A nanobody against a Streptomyces tetratricopeptide repeat protein

A phenylalanine in a loop stood out in an otherwise helical, arginine-rich site on the target, a tetratricopeptide repeat protein from Streptomyces, or possibly one domain of it. The binder was a 115-residue nanobody. All structures were modeled, and their implications for binding were estimates untested by experiment.

Target sequence: MALRHRAHYLSEIGDLAGAVEVSEQLLADRLRVLGEDHPQVLTTRHNLANLRGRAGDAAGAAEALERLVPDMERVHGADFICTVLSRRAAVRWREEADGTSQGTE

Starting nanobody: EVQLVESGGGLVQAGESLRLSCAASGSIADIYFMGWYRQPPGKQREGVAAINSGGDIVYAESVKGRFAISKANAKNTVYLQMNSLRPEDTAVYYCKVESSDGEYWGQGTQVTVSS

Here is the predicted structure of the unmutated complex.
């Protein structure tokens, strides 16, 4: 079973820690084969960050996405979709990590 | 194996509405986003709207307030409601799914808006 299908399956049955572990292996493999600036590597970094947030590490997810956005901008250029979606995901996880950014709790 | 099927295109007059739909005919793992691109006559393909698994949405500035993207989670289907259509919206509209193993595209559906 391909790693991407295994990560998806683990996520669907609620094993988010397992999904993160498999997705880390997927990222390592893709970095080696495709290089750090390949669009598929950037998408893998995004999806892994989202999985970490879903697994309870909102701060780690936010940090990873905040670091990813400049790379998305550089690689995708005028095709804004990947960059803007990753930036919005970064904001969403940062707000989750901080509770409410206005300090309501 | 995996096919994206668009529907809902056609010929309409300026000011009218169309609703595009795109359904995946297989399982796509590890999706980043589903969305719509368009290619106007003689121009490069451009992004229109997209929605990711977390529910984040993006629109091109030229369509904000007129177009709305949504998805049906249980059906791997994405929709584009296109209101207040203008002649400059004339294009072939393509459904796209971006995943960690690459991108998937539909065959395109023609939208023509006459004045």

Numbering ran sequentially along each chain, not by an antibody scheme. The target's Phe80 adjoined a hydrophobic patch of Ile81, Cys82, Val84 and Leu85, which the nanobody covered with Tyr32, Phe33, Tyr37, Ala50 and Val58. Its CDR2 reached the target's Arg88 and Arg92, and its CDR3 reached Arg4 and Arg30. Each candidate was made by mutating the incumbent, the leading nanobody at that point, and was compared with it.

Candidate 1. Mutating asparagine 52 to leucine and isoleucine 57 to valine was predicted to weaken binding greatly. These CDR2 residues had respectively rested against the target's Leu85 and made a backbone hydrogen bond to its Arg88. Leucine might seem a natural partner for Leu85, but the complex could not be modeled reliably, leaving the cause open.

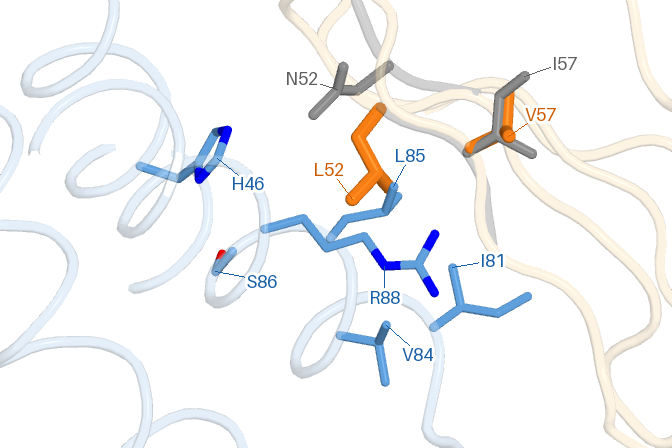
Asparagine 52 to leucine and isoleucine 57 to valine, overlaid on the earlier pose near Leu85 and Arg88, with old side chains gray, new ones orange and target residues blue. Here and below, any dashes link polar atoms that lie close in one sampled model; the description keeps to bonds found in a majority of the models.

Candidate 2. Phenylalanine 33 to arginine, isoleucine 57 to valine and glycine 102 to alanine together weakened predicted binding sharply. No dependable pose emerged. The CDR1 phenylalanine had covered the target's Ile81, Cys82 and Leu85, where a buried charge would plausibly be costly, although that mutation was not isolated.

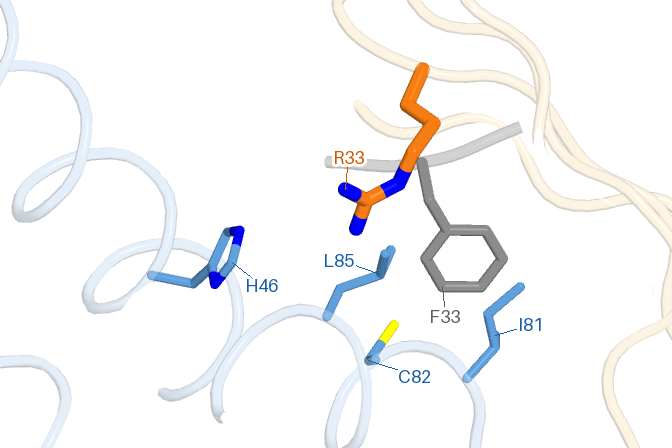
Phenylalanine 33 to arginine beside the target's Ile81, Cys82 and Leu85.

Candidate 3. With asparagine 52 to isoleucine and aspartate 101 to proline, binding was predicted to be much weaker. The CDR3 aspartate had formed a salt bridge with the target's Arg4 and a backbone hydrogen bond to its Gln40. Proline removes the charge and restricts the backbone, but the uncertain pose could not distinguish this from the effect of a branched residue beside the target's Leu85.

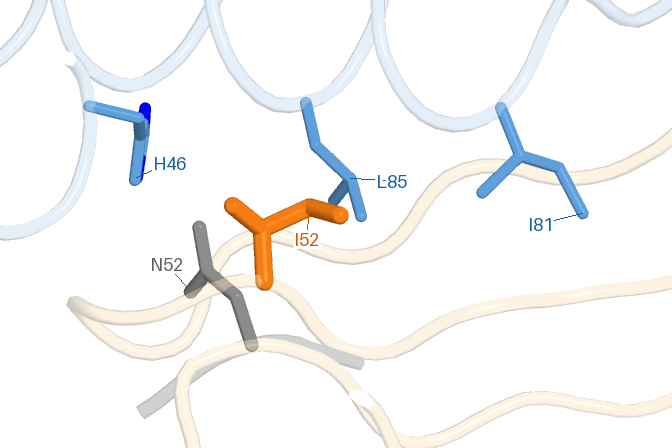
Asparagine 52 to isoleucine, overlaid on the earlier pose near the target's His46, Ile81 and Leu85.

Candidate 4. Phenylalanine 33 to tyrosine, alanine 50 to glycine and isoleucine 57 to threonine were predicted to weaken binding severely. The tyrosine retained the target's Ile81, Cys82 and Leu85, and the threonine retained the backbone bond to Arg88. Glycine, however, only grazed Ile81, against which alanine had sat. Losing that methyl group or bringing a hydroxyl to the hydrophobic patch may have mattered.

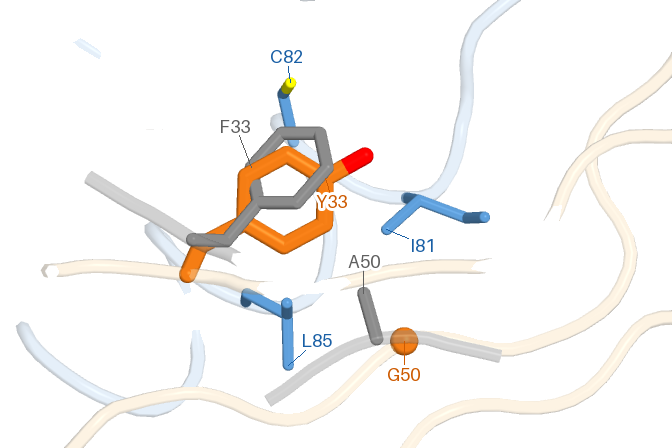
Phenylalanine 33 to tyrosine and alanine 50 to glycine near the target's Ile81, Cys82 and Leu85.

Candidate 5. Glycine 54 to alanine, serine 99 to tyrosine and glycine 102 to glutamine brought a large predicted loss of binding. The original residues had only skimmed the target's Arg92, Thr43 and Gln40, respectively. All were enlarged, possibly crowding the interface or straining the loops, but the model gave no trustworthy placement.

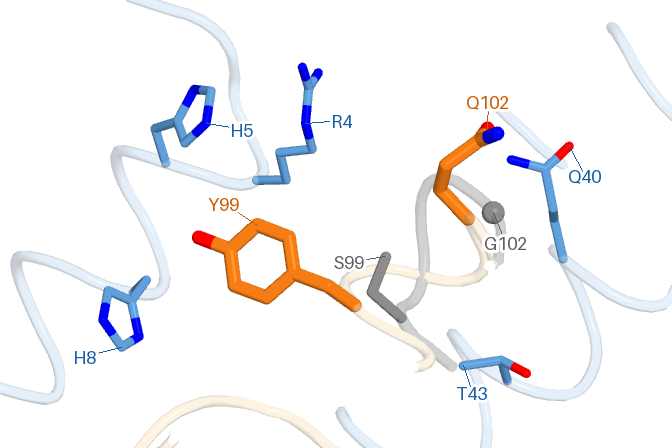
Serine 99 to tyrosine and glycine 102 to glutamine, overlaid on the earlier pose near the target's Gln40 and Thr43.

Candidate 6. Serine 53 to threonine and valine 58 to alanine were predicted to strengthen binding, and this candidate became the incumbent. Threonine formed a hydrogen bond to the target's Asn50, which serine had scarcely reached. Alanine gave up the target's Phe80 but kept Ile81, Val84 and Leu85. The nanobody's Tyr32 and Glu98 gained hydrogen bonds to the target's Arg30 and Thr43, respectively, while its Asp30 lost one to Asn47. A smaller residue on the patch may have let the loops settle differently, though neither mutation was tested alone.

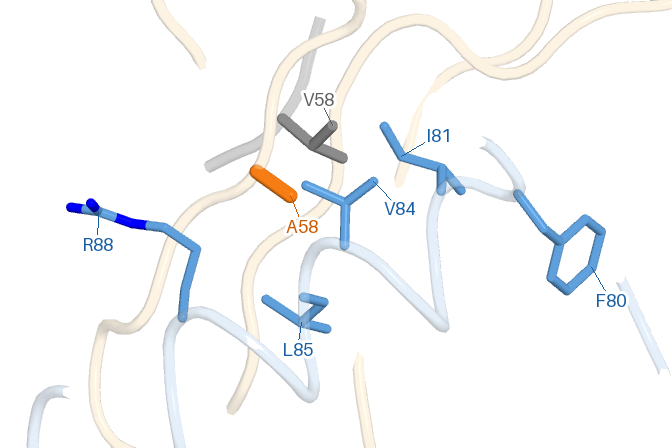
Valine 58 to alanine beside the target's Phe80, Ile81, Val84 and Leu85.

Candidate 7. Isoleucine 57 to threonine with serine 100 to leucine weakened predicted binding. Threonine restored the backbone bond to the target's Arg88, absent in the incumbent. In CDR3, serine had lain against the target's Arg4 and made backbone hydrogen bonds to Arg30 and Gln40, whereas leucine met Ala7 instead. The larger side chain probably drew the loop away from these polar partners.

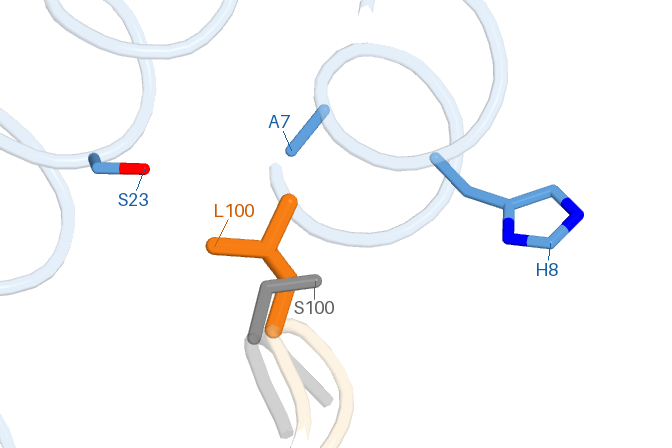
Serine 100 to leucine near the target's Ala7 and His8, with the old binder overlaid on the new pose.

Candidate 8. Binding was predicted to weaken markedly with isoleucine 51 to methionine and aspartate 56 to glutamate. Position 51 remained marginal to the target's Leu85. The longer acid kept the salt bridge to the target's Arg92 and added one to Arg88, but the nanobody's Ala58 lost Ile81. Extra charge pairing may have come at the expense of hydrophobic fit.

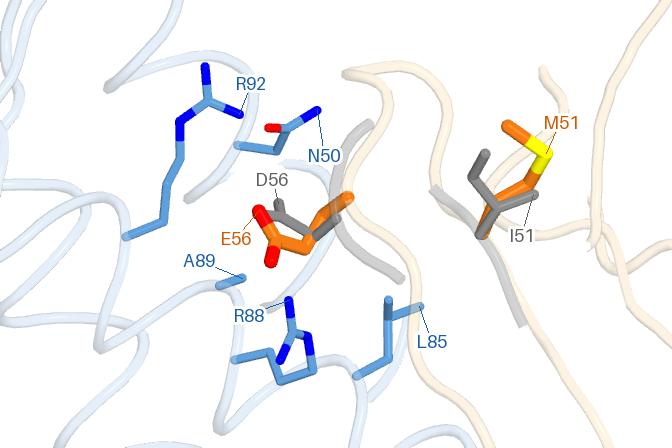
Isoleucine 51 to methionine and aspartate 56 to glutamate near the target's Leu85, Arg88 and Arg92.

Candidate 9. Threonine 53 to valine and glycine 54 to leucine were predicted to weaken binding. Leucine spread across the target's Asn50, Arg54, Arg92 and Trp93 and made a backbone bond to Arg92. Valine, shaped like threonine but lacking its hydroxyl, lost the hydrogen bond to Asn50 and found no stable partner. The added surface apparently did not compensate.

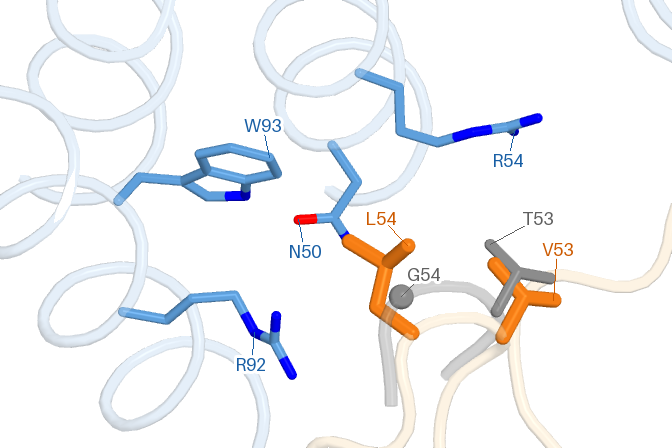
Threonine 53 to valine and glycine 54 to leucine near the target's Asn50, Arg54, Arg92 and Trp93.

Candidate 10. Phenylalanine 33 to arginine, isoleucine 51 to leucine and glycine 54 to serine gave far weaker predicted binding. The latter positions had been peripheral, whereas the phenylalanine had contacted the target's Thr43, His46, Cys82 and Leu85. As in candidate 2, arginine here accompanied an unresolved pose, consistent with a preference for nonpolar side chains.

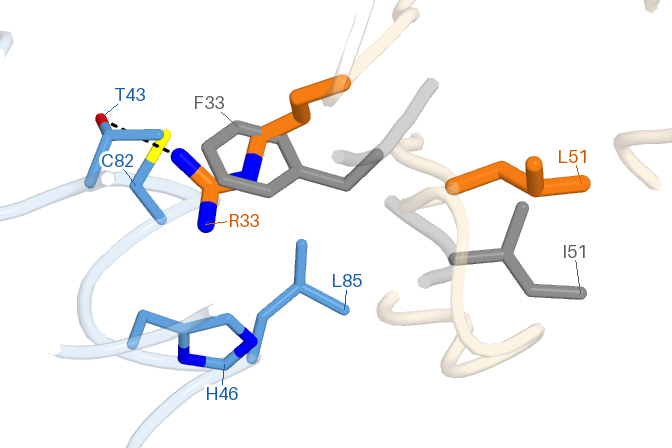
Phenylalanine 33 to arginine and isoleucine 51 to leucine near the target's His46, Cys82 and Leu85.

Candidate 11. Alanine 29 to serine, threonine 53 to serine and serine 100 to leucine were predicted to weaken binding substantially. Position 29 lost its faint contact with the target's His8, position 53 its bond to Asn50, and position 100 again traded Arg4, Arg30 and Gln40 for Ala7. The nanobody shifted, and its Ala50 left the target's Ile81. Since serine also has a hydroxyl, threonine's methyl group may have helped orient the bond to Asn50.

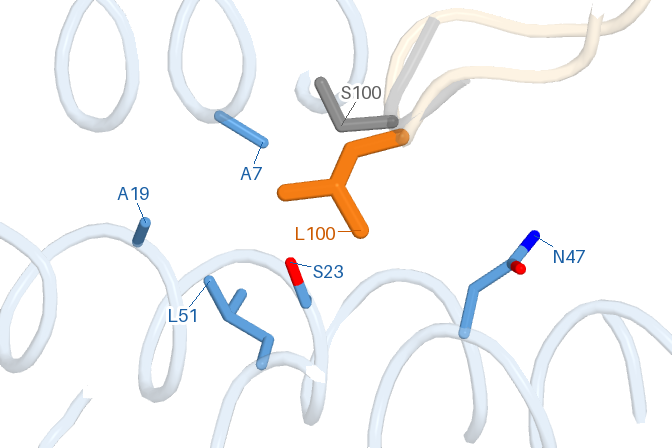
Serine 100 to leucine near the target's Ala7, with the old binder overlaid on the new pose.

Candidate 12. Glycine 54 to isoleucine, aspartate 56 to glutamate and glycine 102 to alanine reduced predicted binding strength. Isoleucine covered the target's Asn50, Arg54, Arg92 and Trp93, while alanine stayed marginal to Gln40. Glutamate paired with the target's Arg88 instead of Arg92, and the nanobody's Tyr32 lost its bond to Arg30. As in candidate 9, filling the space beside position 54 brought no net benefit.

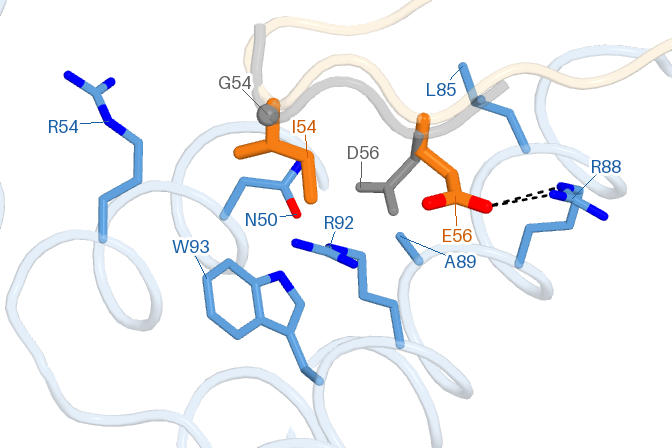
Glycine 54 to isoleucine and aspartate 56 to glutamate near the target's Arg88, Arg92 and Trp93.

Candidate 13. Aspartate 56 to asparagine and glycine 102 to aspartate were predicted to weaken binding drastically. Asparagine could not sustain the salt bridge to the target's Arg92, a plausible cost. With no reliable pose, however, the new acid in CDR3, where glycine had brushed the target's Gln40, could not be excluded.

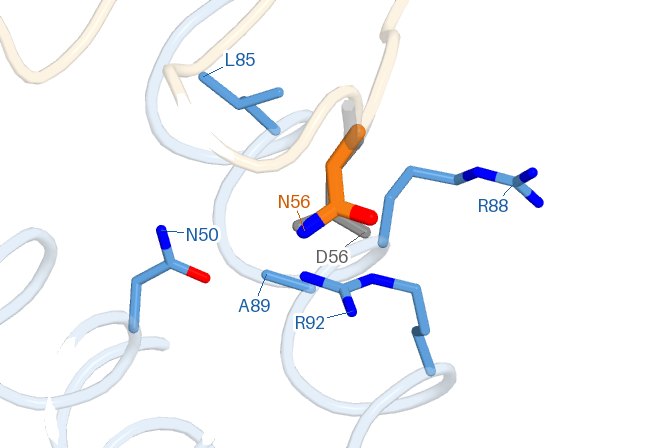
Aspartate 56 to asparagine, overlaid on the earlier pose near the target's Arg88, Ala89 and Arg92.

Candidate 14. A steep fall in predicted binding followed isoleucine 31 to proline, alanine 58 to serine and glutamate 98 to glutamine. Proline constrained CDR1 near the target's Asn47, serine brought a hydroxyl to the position facing Ile81, Val84 and Leu85, and glutamine neutralized a hydrogen-bond partner of Thr43. Any of these might have contributed, as the nanobody's placement was uncertain.

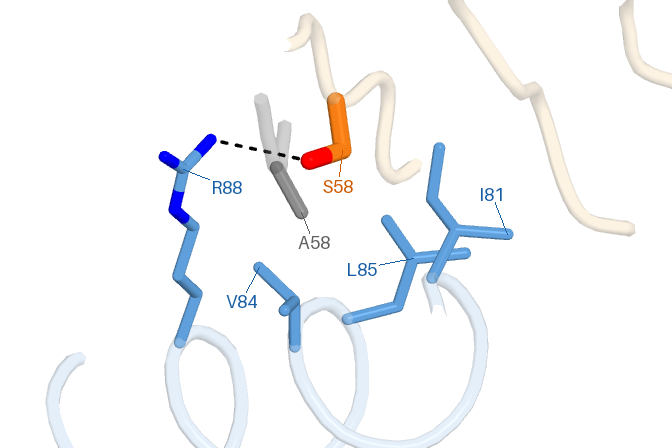
Alanine 58 to serine beside the target's Ile81, Val84 and Leu85.

Candidate 15. Phenylalanine 33 to isoleucine, isoleucine 57 to threonine and aspartate 101 to glycine strengthened predicted binding, yielding a new incumbent. Isoleucine released the target's Thr43 but kept His46, Cys82 and Leu85, suggesting that an aliphatic group sufficed there. Threonine made the backbone bond to the target's Arg88, as it had in the weaker candidates 4 and 7. Glycine gave up the salt bridge to the target's Arg4, and the nanobody's Tyr32 lost its bond to Arg30. Those interactions were evidently dispensable here, but the contacts did not fully explain the gain.

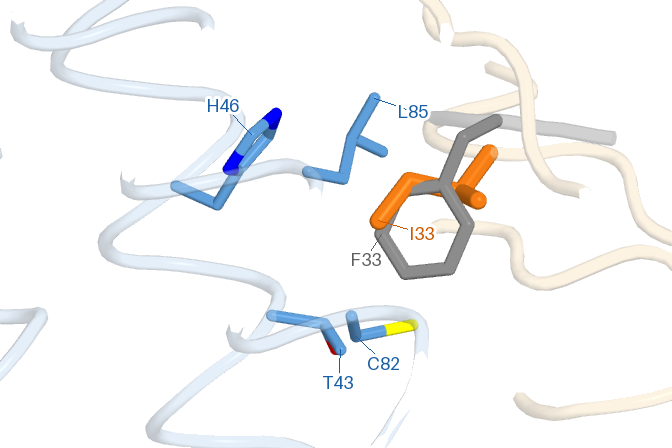
Phenylalanine 33 to isoleucine near the target's Thr43, His46, Cys82 and Leu85.

Candidate 16. Asparagine 52 to leucine with alanine 58 to tryptophan was predicted to weaken binding greatly. No credible pose was obtained. Leucine could not replace asparagine's hydrogen bond to the target's His46, present in this incumbent, and tryptophan was probably too large for alanine's place against Ile81, Val84 and Leu85.

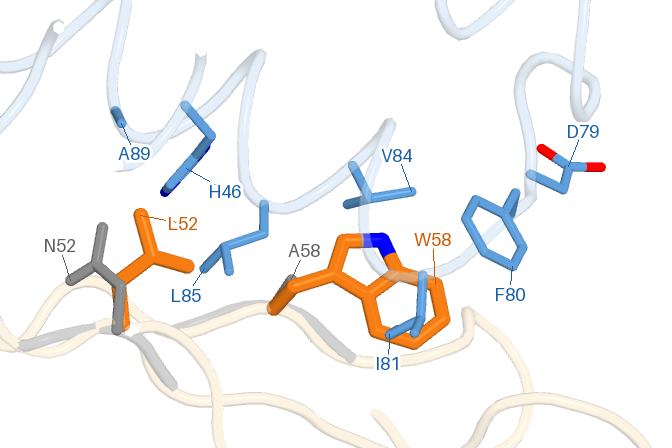
Asparagine 52 to leucine and alanine 58 to tryptophan, overlaid on the earlier pose near the target's His46, Ile81 and Leu85.

Candidate 17. Glycine 54 to lysine, glutamate 98 to valine and glycine 102 to arginine left predicted binding much weaker. The original residues had made only glancing contacts, with the target's Asn50, Arg92, Thr43 and Gln40. Adding positive charge and removing an acid may have been unfavorable against an arginine-rich surface, though the pose was too uncertain to tell.

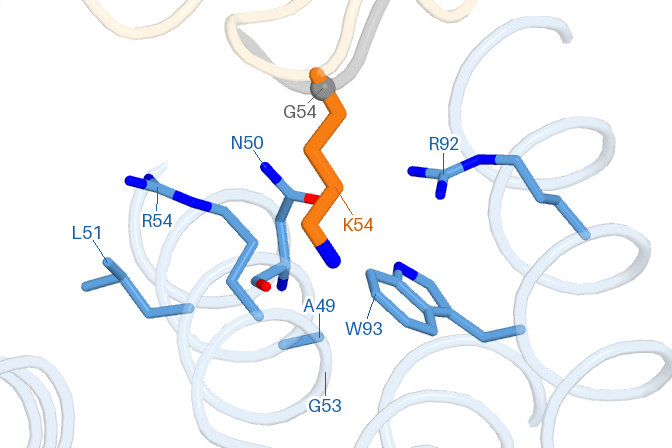
Glycine 54 to lysine, overlaid on the earlier pose near the target's Asn50, Arg54 and Arg92.

Candidate 18. Aspartate 30 to leucine, alanine 50 to tryptophan and threonine 53 to asparagine were predicted to weaken binding. Leucine kept the target's His8, added Ala7 and Asn47, and moved its backbone bond from His8 to Arg4. Tryptophan retained Ile81, while asparagine bonded to Arg54 rather than Asn50. The nanobody's Ser27 gained bonds to the target's His5, but its Ile33 and Tyr37 lost His46 and Ile81, respectively. Gains at the edge seemingly did not offset losses in the core.

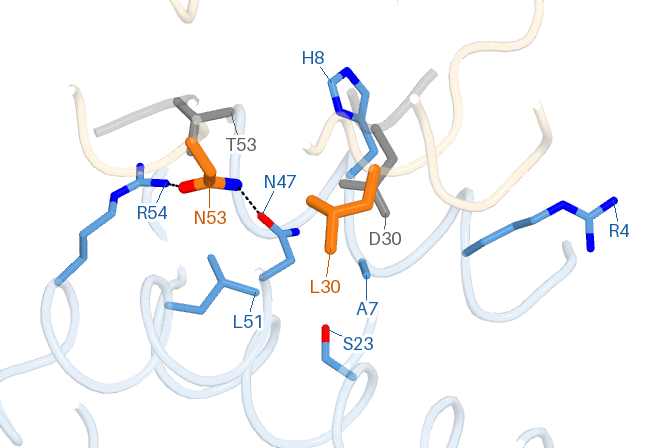
Aspartate 30 to leucine and threonine 53 to asparagine near the target's His8, Asn47 and Arg54.

Candidate 19. Isoleucine 33 to leucine, alanine 58 to methionine and glycine 102 to leucine weakened predicted binding severely. Positions 33 and 58 had flanked the target's Leu85, and position 102 had grazed its Gln40. All replacements were hydrophobic, so shape or bulk was a likelier problem than polarity, but no dependable complex was available to check.

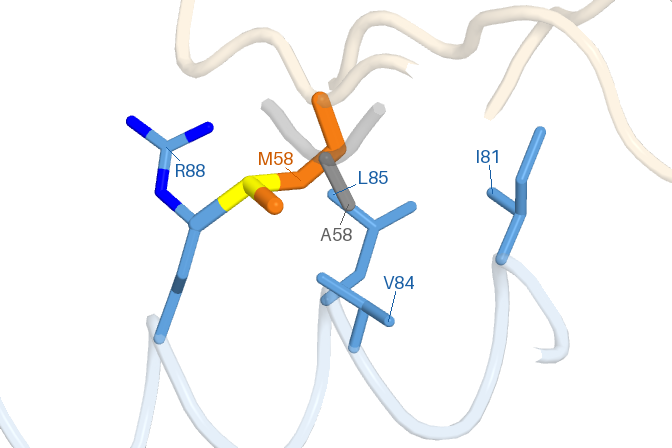
Alanine 58 to methionine beside the target's Ile81, Val84 and Leu85.

Candidate 15 was the best design overall, with a confidently modeled interface and far stronger predicted binding than the start. It carried Thr53 and Ala58 from candidate 6, together with Ile33, Thr57 and Gly101.

Final nanobody: EVQLVESGGGLVQAGESLRLSCAASGSIADIYIMGWYRQPPGKQREGVAAINTGGDTAYAESVKGRFAISKANAKNTVYLQMNSLRPEDTAVYYCKVESSGGEYWGQGTQVTVSS

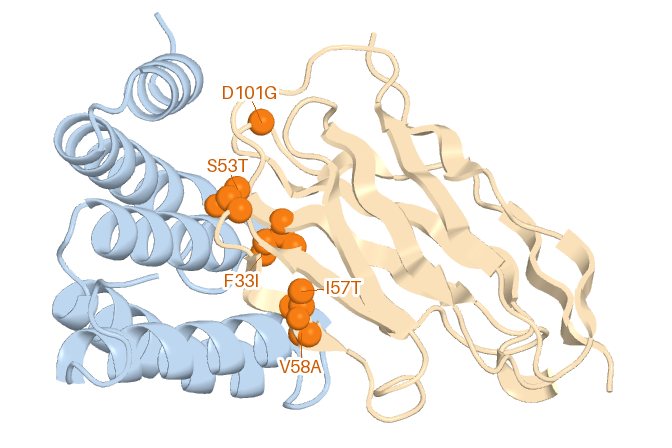
The final complex, with the target pale blue, the nanobody pale orange and side chains differing from the start as orange spheres.

The predictions favored compact nonpolar residues at nanobody positions 33, 50 and 58, which together with Tyr37 covered the target's Ile81, Cys82, Val84 and Leu85. Contact with Phe80 was not required. Around this patch they favored well-placed polar groups: the nanobody's Asn52 bonded to the target's His46, Thr53 to Asn50, the Thr57 backbone to Arg88 and the Ser100 backbone to Arg30, with Asp56 paired to Arg92. The nanobody's Tyr32 lay across the target's Thr43, Thr44 and Asn47, and its Ala29 and Asp30 against His8.

They disfavored arginine at nanobody position 33, hydrophobic replacements at 52 and 100, bulk or a hydroxyl at 58, replacing Thr53, lengthening or neutralizing Asp56, and adding side chains at glycines 54 and 102. Because every candidate combined mutations, these preferences were inferences from recurring patterns and modeled contacts.